# Mutating a nanobody against a DUF4180 protein

The target is a DUF4180 domain-containing protein from Eubacteriales.

Target sequence: MNTIVKNGVTISVADRTLRLESVQDILDLIVSASFMAHSAGVVVFRETLPERFFDLKSGLAGDMLQKFSNYNLRLAIVGDFSGYTSKSLKDFIYECNKGRLIFFKPDLEAAADALSSV

Starting nanobody, numbered sequentially rather than by an antibody scheme: QVQLVESGGGLVQAGGSLRLSCAASERLTDNYITGWFRQAPGKEREFVAAIRQRLGLTDYADSVKGRFTISRDNNKNTISLQMNSLKPEDTAVYYCAAVSLEDVLEGIGEYAHWGQGTQVTVSS

Modelled complex:
Amino acid sequence: MNTIVKNGVTISVADRTLRLESVQDILDLIVSASFMAHSAGVVVFRETLPERFFDLKSGLAGDMLQKFSNYNLRLAIVGDFSGYTSKSLKDFIYECNKGRLIFFKPDLEAAADALSSV
Amino acid sequence: QVQLVESGGGLVQAGGSLRLSCAASERLTDNYITGWFRQAPGKEREFVAAIRQRLGLTDYADSVKGRFTISRDNNKNTISLQMNSLKPEDTAVYYCAAVSLEDVLEGIGEYAHWGQGTQVTVSS
Repeated sequence: MNTIVKNGVTISVADRTLRLESVQDILDLIVSASFMAHSAGVVVFRETLPERFFDLKSGLAGDMLQKFSNYNLRLAIVGDFSGYTSKSLKDFIYECNKGRLIFFKPDLEAAADALSSV
Repeated sequence: QVQLVESGGGLVQAGGSLRLSCAASERLTDNYITGWFRQAPGKEREFVAAIRQRLGLTDYADSVKGRFTISRDNNKNTISLQMNSLKPEDTAVYYCAAVSLEDVLEGIGEYAHWGQGTQVTVSS
């Protein structure tokens, strides 16, 4: 992973070629960002997540994102989310963006701004 | 108990290449982070590269980016460091190190297992 520093906050940026298909992959990512790079936040790109992550009934989003809460690591997911029509997914994204831990942002700059702000 | 042994060090001309290998007494499974560190005489030990084997996630010190490549062997017992475009300032004892995912998730902040080191000398 590459790292950037914004407003004194170290942020890990995951490669677009990663395939984050399971909770174990999320634990690997968390360890790489926190232990190896000493980051306070991590950026992943939407294309690294499986489509069933965005189907909330699958439970995958809940399972994966709970690990960020458990290990006090902040996450931003970068991509275009405007095409989703599911009300539950749109509400979930909206509520995440109002919080402090998980963000859905259109680009890396917006993601870094969110992860470097308290 | 994981025991680590480095090999592949030696004397090489500036601009040359070397490949270091780290063998483990037991498998360096998907549960480990493995890294390379180096220490020149009179200096502190410094980070060189690390790899998380499950996803192949890598991290490099700025001083070696684009020149060094960490990789794993298909049998999972060996982690390698390919060192290209070597410079005299790369001269050091190189150490292999490892820590389990379990230990890191429980809050261990340092590598737990260390090899004895292999000397790399880059002459001008």

All structures and shifts in binding described here are computed predictions, and none has been checked experimentally.

## 1. R54Y

In CDR2, R54 forms salt bridges with target D25 and D28, hydrogen-bonds to S22 and lies against Q24. With tyrosine there, the model finds binding less likely, so the starting design remains the parent. The mutant has no reliable pose. A rigid aromatic ring is probably a poor match for this polar, acidic patch.

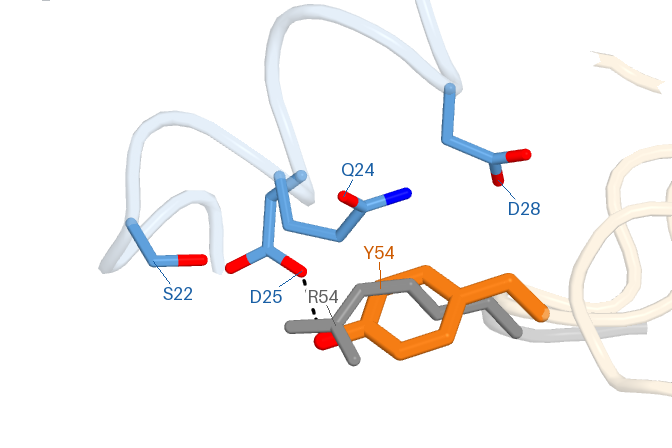
R54Y, with the old side chain in gray, the new one in orange, and target S22, Q24, D25 and D28 in blue. These views use one predicted model apiece and draw its polar contacts as dashes; a bond that most other predictions lack is treated as absent in the text.

## 2. T58L

T58, also in CDR2, makes a backbone-to-backbone hydrogen bond with target M1. Leucine leaves the predicted chance of binding about level and is not kept. The bond survives, presumably because it does not involve the side chain.

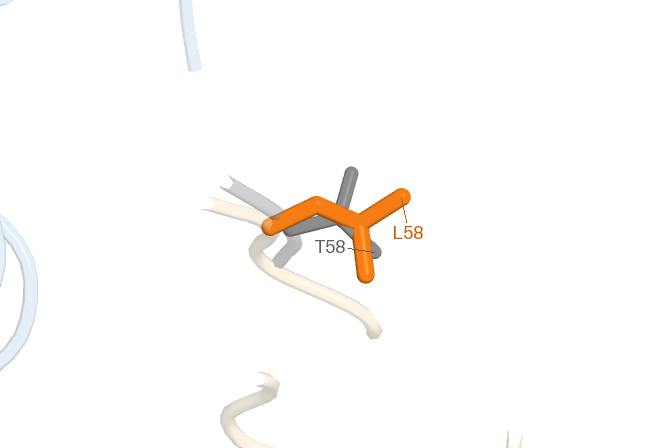
T58L, with no target residue near enough to be drawn.

## 3. R54E/E110D

R54 pairs with target D25 and D28, while E110 in CDR3 only grazes target F35. The double mutant is predicted to be less likely to bind and is dropped. The model cannot place it with confidence. Repulsion between E54 and the target aspartates is a plausible cause, though E110D may contribute.

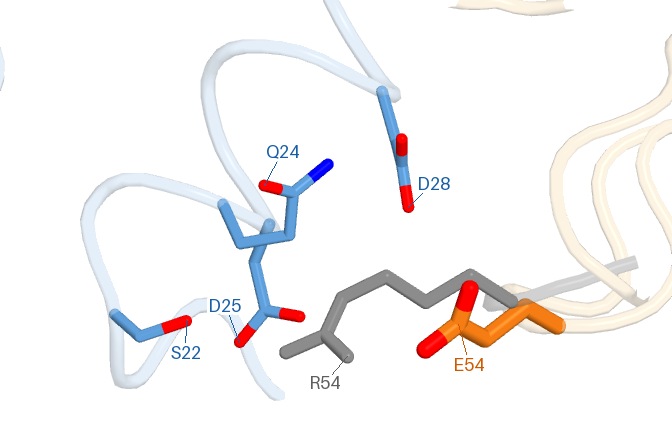
R54E beside target S22, Q24, D25 and D28.

## 4. I51V/R52K

In CDR2, I51 brushes target M36, and R52 rests against target D28 in a salt bridge. By the model, this pair makes binding far more likely, and the mutant becomes the parent.

V51 and K52 keep the old contacts, and the gains appear nearby: binder N31 hydrogen-bonds to target Q24, while binder R54 and L55 settle against target D25 and L18, respectively. Slightly smaller side chains may let the loops seat better, but neither mutation is tested alone here.

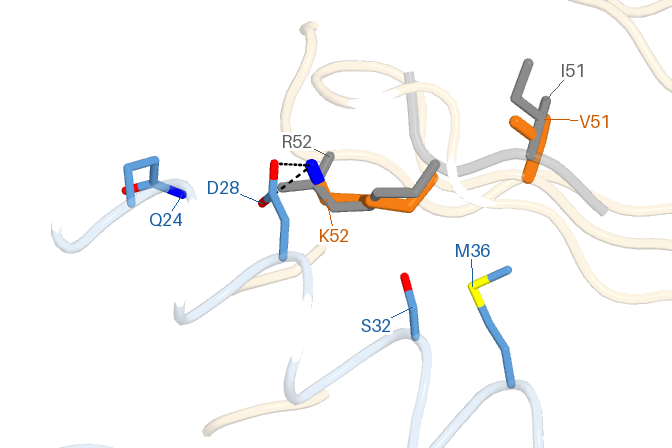
R52K and I51V with target Q24, D28, S32 and M36.

## 5. T58A/Y111S

T58 holds the backbone bond to target M1, and Y111 in CDR3 leans on target F35. Binding becomes far less likely in the prediction, so the parent stays. No dependable pose emerges. Since position 58 tolerates leucine, suspicion falls on the loss of the aromatic ring against F35, although the two effects are not separated.

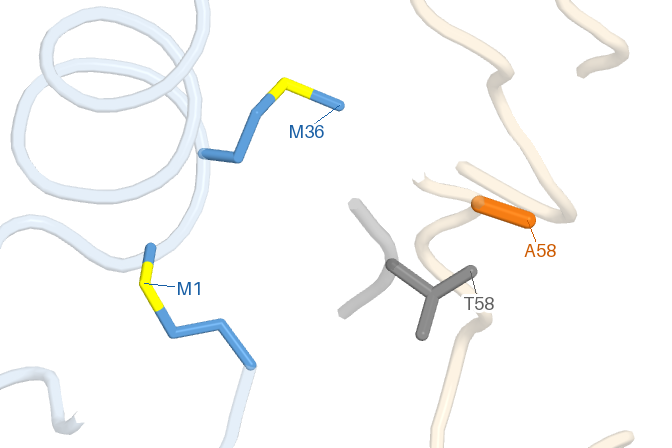
T58A with target M1 and M36.

## 6. R54S/L55N

R54 now hydrogen-bonds to the backbone of target Q24 while bridging to D25 and D28. Its neighbour L55 covers target L18, D25 and D28. The model judges the mutant far less likely to bind, and it is discarded. Its placement is too uncertain to give contacts, but these polar replacements probably give up both charge pairing and nonpolar burial.

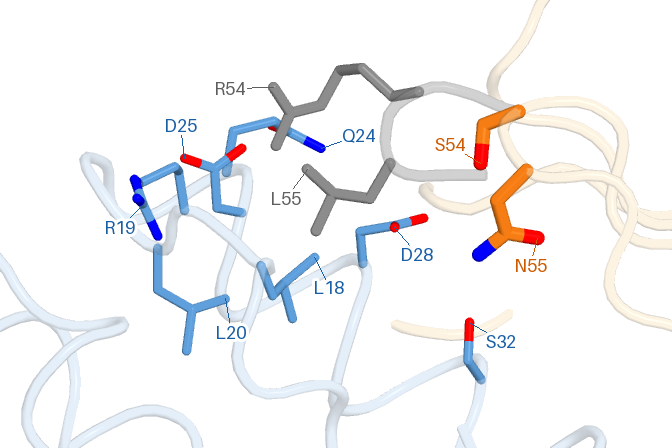
R54S and L55N among target L18, R19, L20, Q24, D25, D28 and S32.

## 7. K52T

K52 lies against target D28 and forms a salt bridge with it. Threonine makes the nanobody more likely to bind, by the model, and is carried forward alongside V51.

T52 hydrogen-bonds to target D28 and also touches S32 and M36, while binder L55 gains a backbone hydrogen bond to D28. Binder positions 52 and 54 both lose their salt bridges to D28, and N31 loses its bond to target Q24. A short polar side chain seems to fit CDR2 snugly against the helix, which may outweigh those losses.

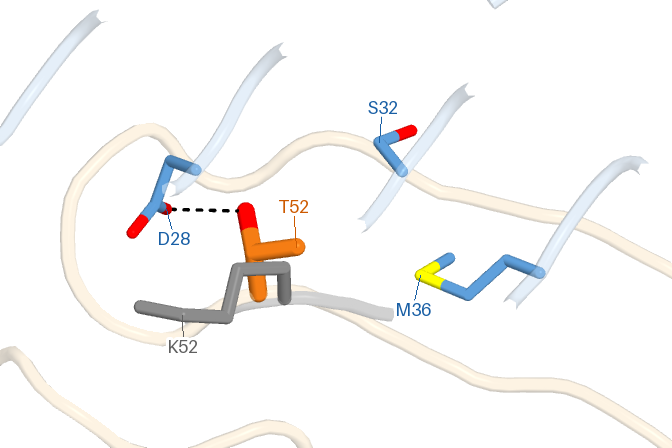
K52T with target D28, S32 and M36.

## 8. A50F/Q53R

In CDR2, A50 touches target M36, and Q53 has no consistent partner. The predicted likelihood of binding falls, and neither mutation is kept.

F50 reaches target F35 and M36, R53 skims target D28, and binder L105 picks up target I30. However, binder I33 loses F35 and M36, and the T58 bond to target M1 disappears. The phenyl ring may be crowding I33 off a surface it already covers well.

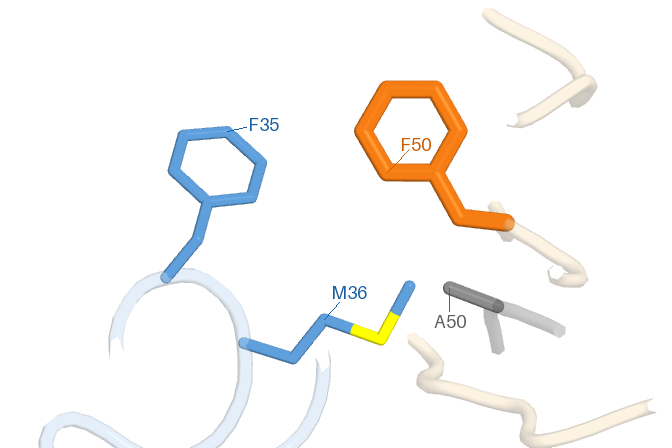
A50F with target F35 and M36.

## 9. R54L/D59L

In this parent, R54 hydrogen-bonds to target S22, touches Q24 and pairs with D25, while D59 in CDR2 sits against target M36. The model rates the mutant about as likely to bind, and the parent stands.

L54 contacts target Q24 and D28, and L59 spans target M36 and A37. Binder N31 regains its bond to Q24, but the T58 bond to target M1 goes. Arginine at 54 is thus replaceable in this setting, perhaps because new contacts offset the lost polar ones.

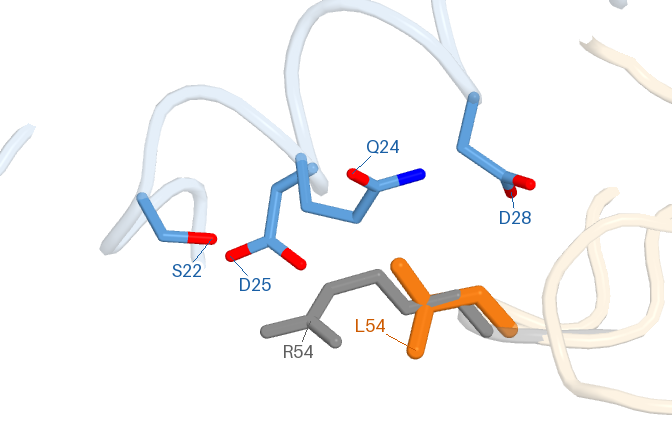
R54L with target S22, Q24, D25 and D28.

## 10. T52H/D59M

T52 hydrogen-bonds to target D28 and touches S32 and M36, the last also contacted by binder D59. This combination comes out less likely to bind in the model and is set aside.

M59 reaches target T3, M36 and A37, but H52 merely rests on target D28. Binder R54 recovers its D28 salt bridge as L55 loses its backbone bond there. This partly reverses step 7, suggesting that histidine is too bulky.

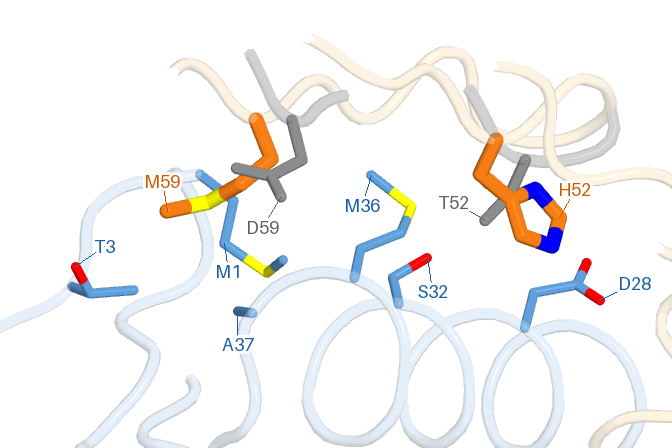
D59M and T52H with target M1, T3, D28, S32, M36 and A37.

## 11. D30E/L55I

D30 in CDR1 hardly reaches target D28. L55 lies against target L18, D25 and D28, with a backbone bond to the last. Binding is computed to be less likely, so the parent is retained.

E30 stays peripheral, and I55 keeps everything except target L18. Branching nearer the backbone may cost it that contact, though a role for D30E cannot be excluded.

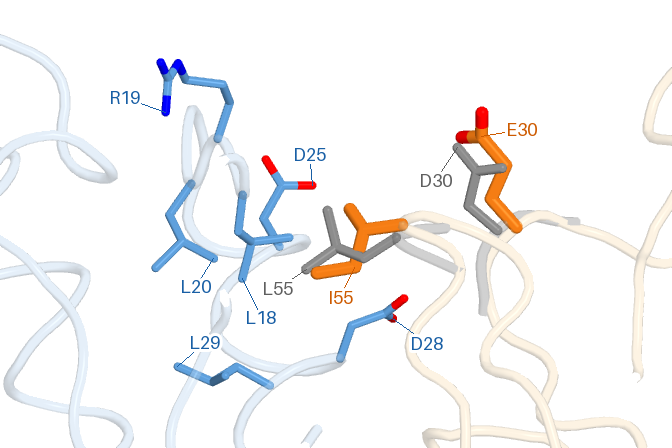
L55I and D30E with target L18, R19, L20, D25, D28 and L29.

## 12. T52R

This step restores the starting arginine where T52 meets target D28, S32 and M36. The result is far less likely to bind, according to the model, and threonine stays.

Binder R52 and R54 both form salt bridges with D28, yet position 52 loses S32 and M36, and the L55 backbone bond breaks. The long side chain apparently prevents a close fit, and charge pairing does not make up for it.

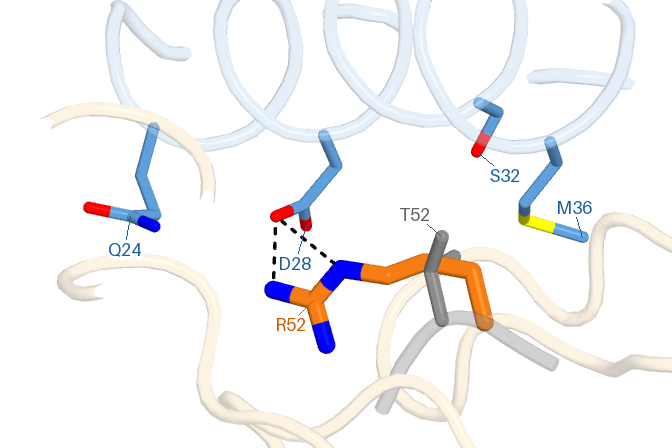
T52R with target Q24, D28, S32 and M36.

## 13. L57I/L101V

L57 in CDR2 nestles among target M1, L18, L29 and S32, and L101 in CDR3 lies across target L27, D28 and V31. The model considers the mutant more likely to bind, making it the new parent.

I57 keeps the same partners, while V101 retains only target V31. The contacts do not explain the gain. Beta-branched residues might steady the loops, but the credit cannot be divided.

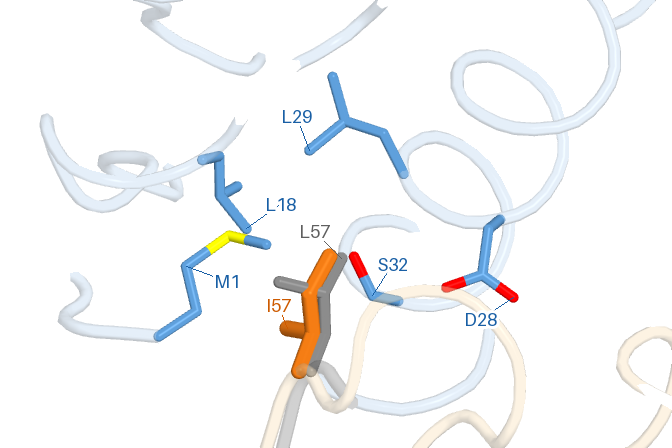
L57I with target M1, L18, D28, L29 and S32.

## 14. L55W/L105E

L55 contacts target D25 and D28, with its backbone bond intact, and L105 in CDR3 sits against target L27, V31 and Y71. Predicted binding becomes far less likely, and the parent is unchanged. The model settles on no clear arrangement. A carboxylate on that hydrophobic patch, an oversized indole beside the helix, or both could be responsible.

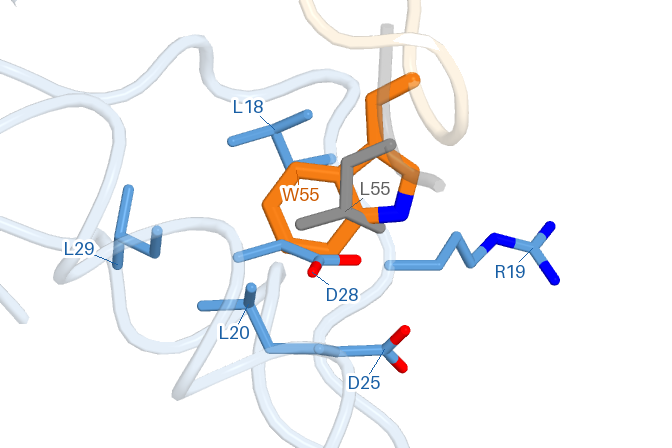
L55W with target L18, R19, L20, D25, D28 and L29.

## 15. T52R

Arginine again replaces T52, the hydrogen-bond partner of target D28 and neighbour of S32 and M36, now in the parent carrying I57 and V101. The model makes binding far less likely, and the mutation is rejected. As in step 12, salt bridges to D28 return while the S32 and M36 contacts and binder L55's backbone bond vanish, reinforcing the case for a small residue here.

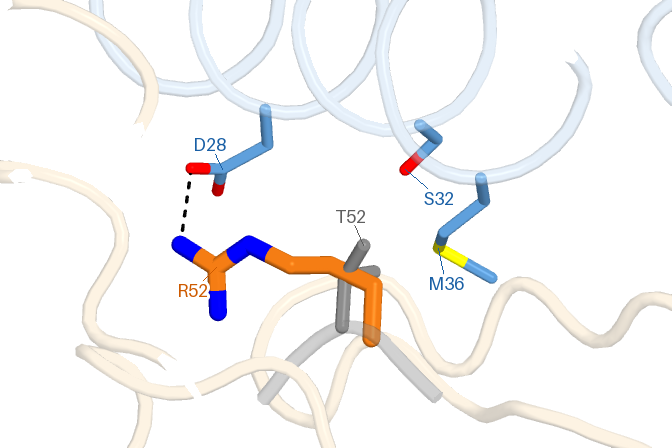
T52R with target D28, S32 and M36.

## 16. V101A

V101 touches only target V31. Trimming it to alanine leaves the nanobody less likely to bind, by the model, so valine is kept.

A101 still reaches V31, and binder R54 gains a backbone hydrogen bond to target D28. Meanwhile, binder T52 loses target S32, and binder L105 loses target L27. Valine's bulk may help hold both loops in register on the helix.

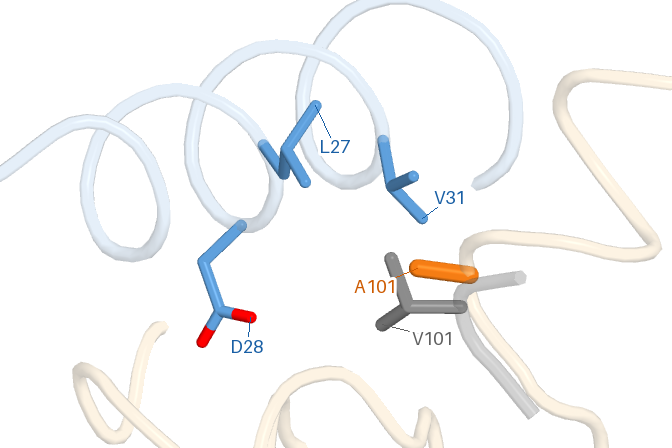
V101A with target L27, D28 and V31.

## 17. G56R/T58V

G56 in CDR2 makes glancing contact with target D28, and T58 provides the backbone bond to target M1. The pair lowers the modelled likelihood of binding and is not adopted.

R56 and V58 make the same contacts as before, which leaves the drop unexplained. Glycine may allow a turn that arginine strains.

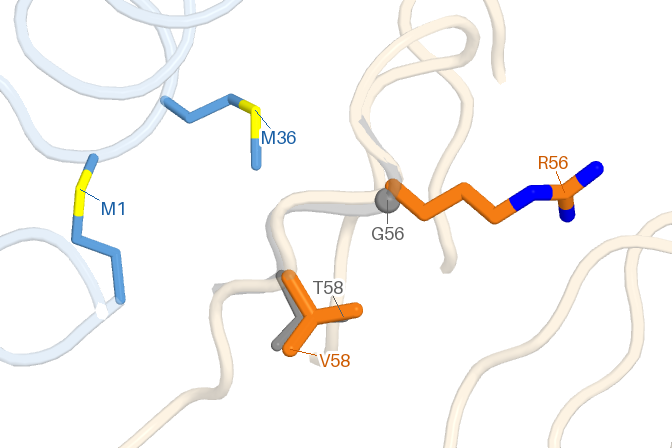
T58V and G56R with target M1 and M36.

## What this target wants

The best design is the parent from step 13, I51V/R52T/L57I/L101V relative to the start. The model places it confidently and finds it far more likely to bind than the starting nanobody.

Final sequence: QVQLVESGGGLVQAGGSLRLSCAASERLTDNYITGWFRQAPGKEREFVAAVTQRLGITDYADSVKGRFTISRDNNKNTISLQMNSLKPEDTAVYYCAAVSVEDVLEGIGEYAHWGQGTQVTVSS

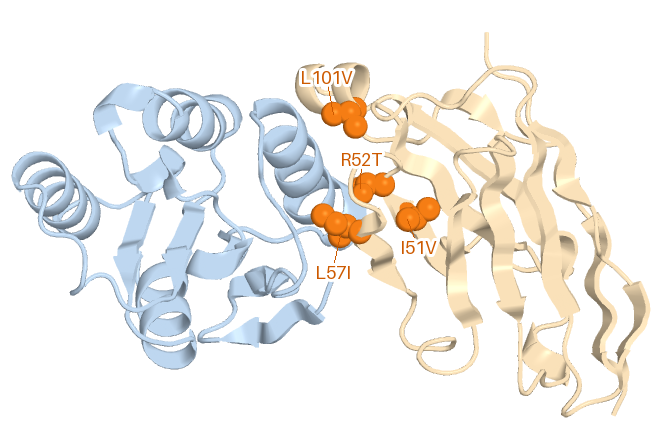
The final complex, with the target in pale blue, the binder in pale orange, and side chains that differ from the start as orange spheres.

The predictions favor a CDR2 that fits closely against the helix around target D28. The clearest preference is at binder position 52, where a small, hydrogen-bonding threonine does better than lysine or arginine despite their salt bridges. Medium-sized aliphatic residues suit the neighbouring positions, with L55 over target D25 and D28, and I57 among target M1, L18, L29 and S32. R54 suits target S22 and D25, though leucine is tolerated there together with D59L. Position 58 holds target M1 through its backbone and also accepts leucine.

Over the target's hydrophobic surface of L27, V31, F35, M36 and Y71, the predictions favor keeping the binder's nonpolar and aromatic cover: I33, V99, V101, V104, L105 and Y111.

They argue against long side chains at 52, tyrosine at 54 and alanine at 101. Less certainly, because the evidence comes from paired mutations, they also discourage acids at 54 or 105, large rings at 50 or 55, asparagine or isoleucine at 55, and giving up G56 or Y111.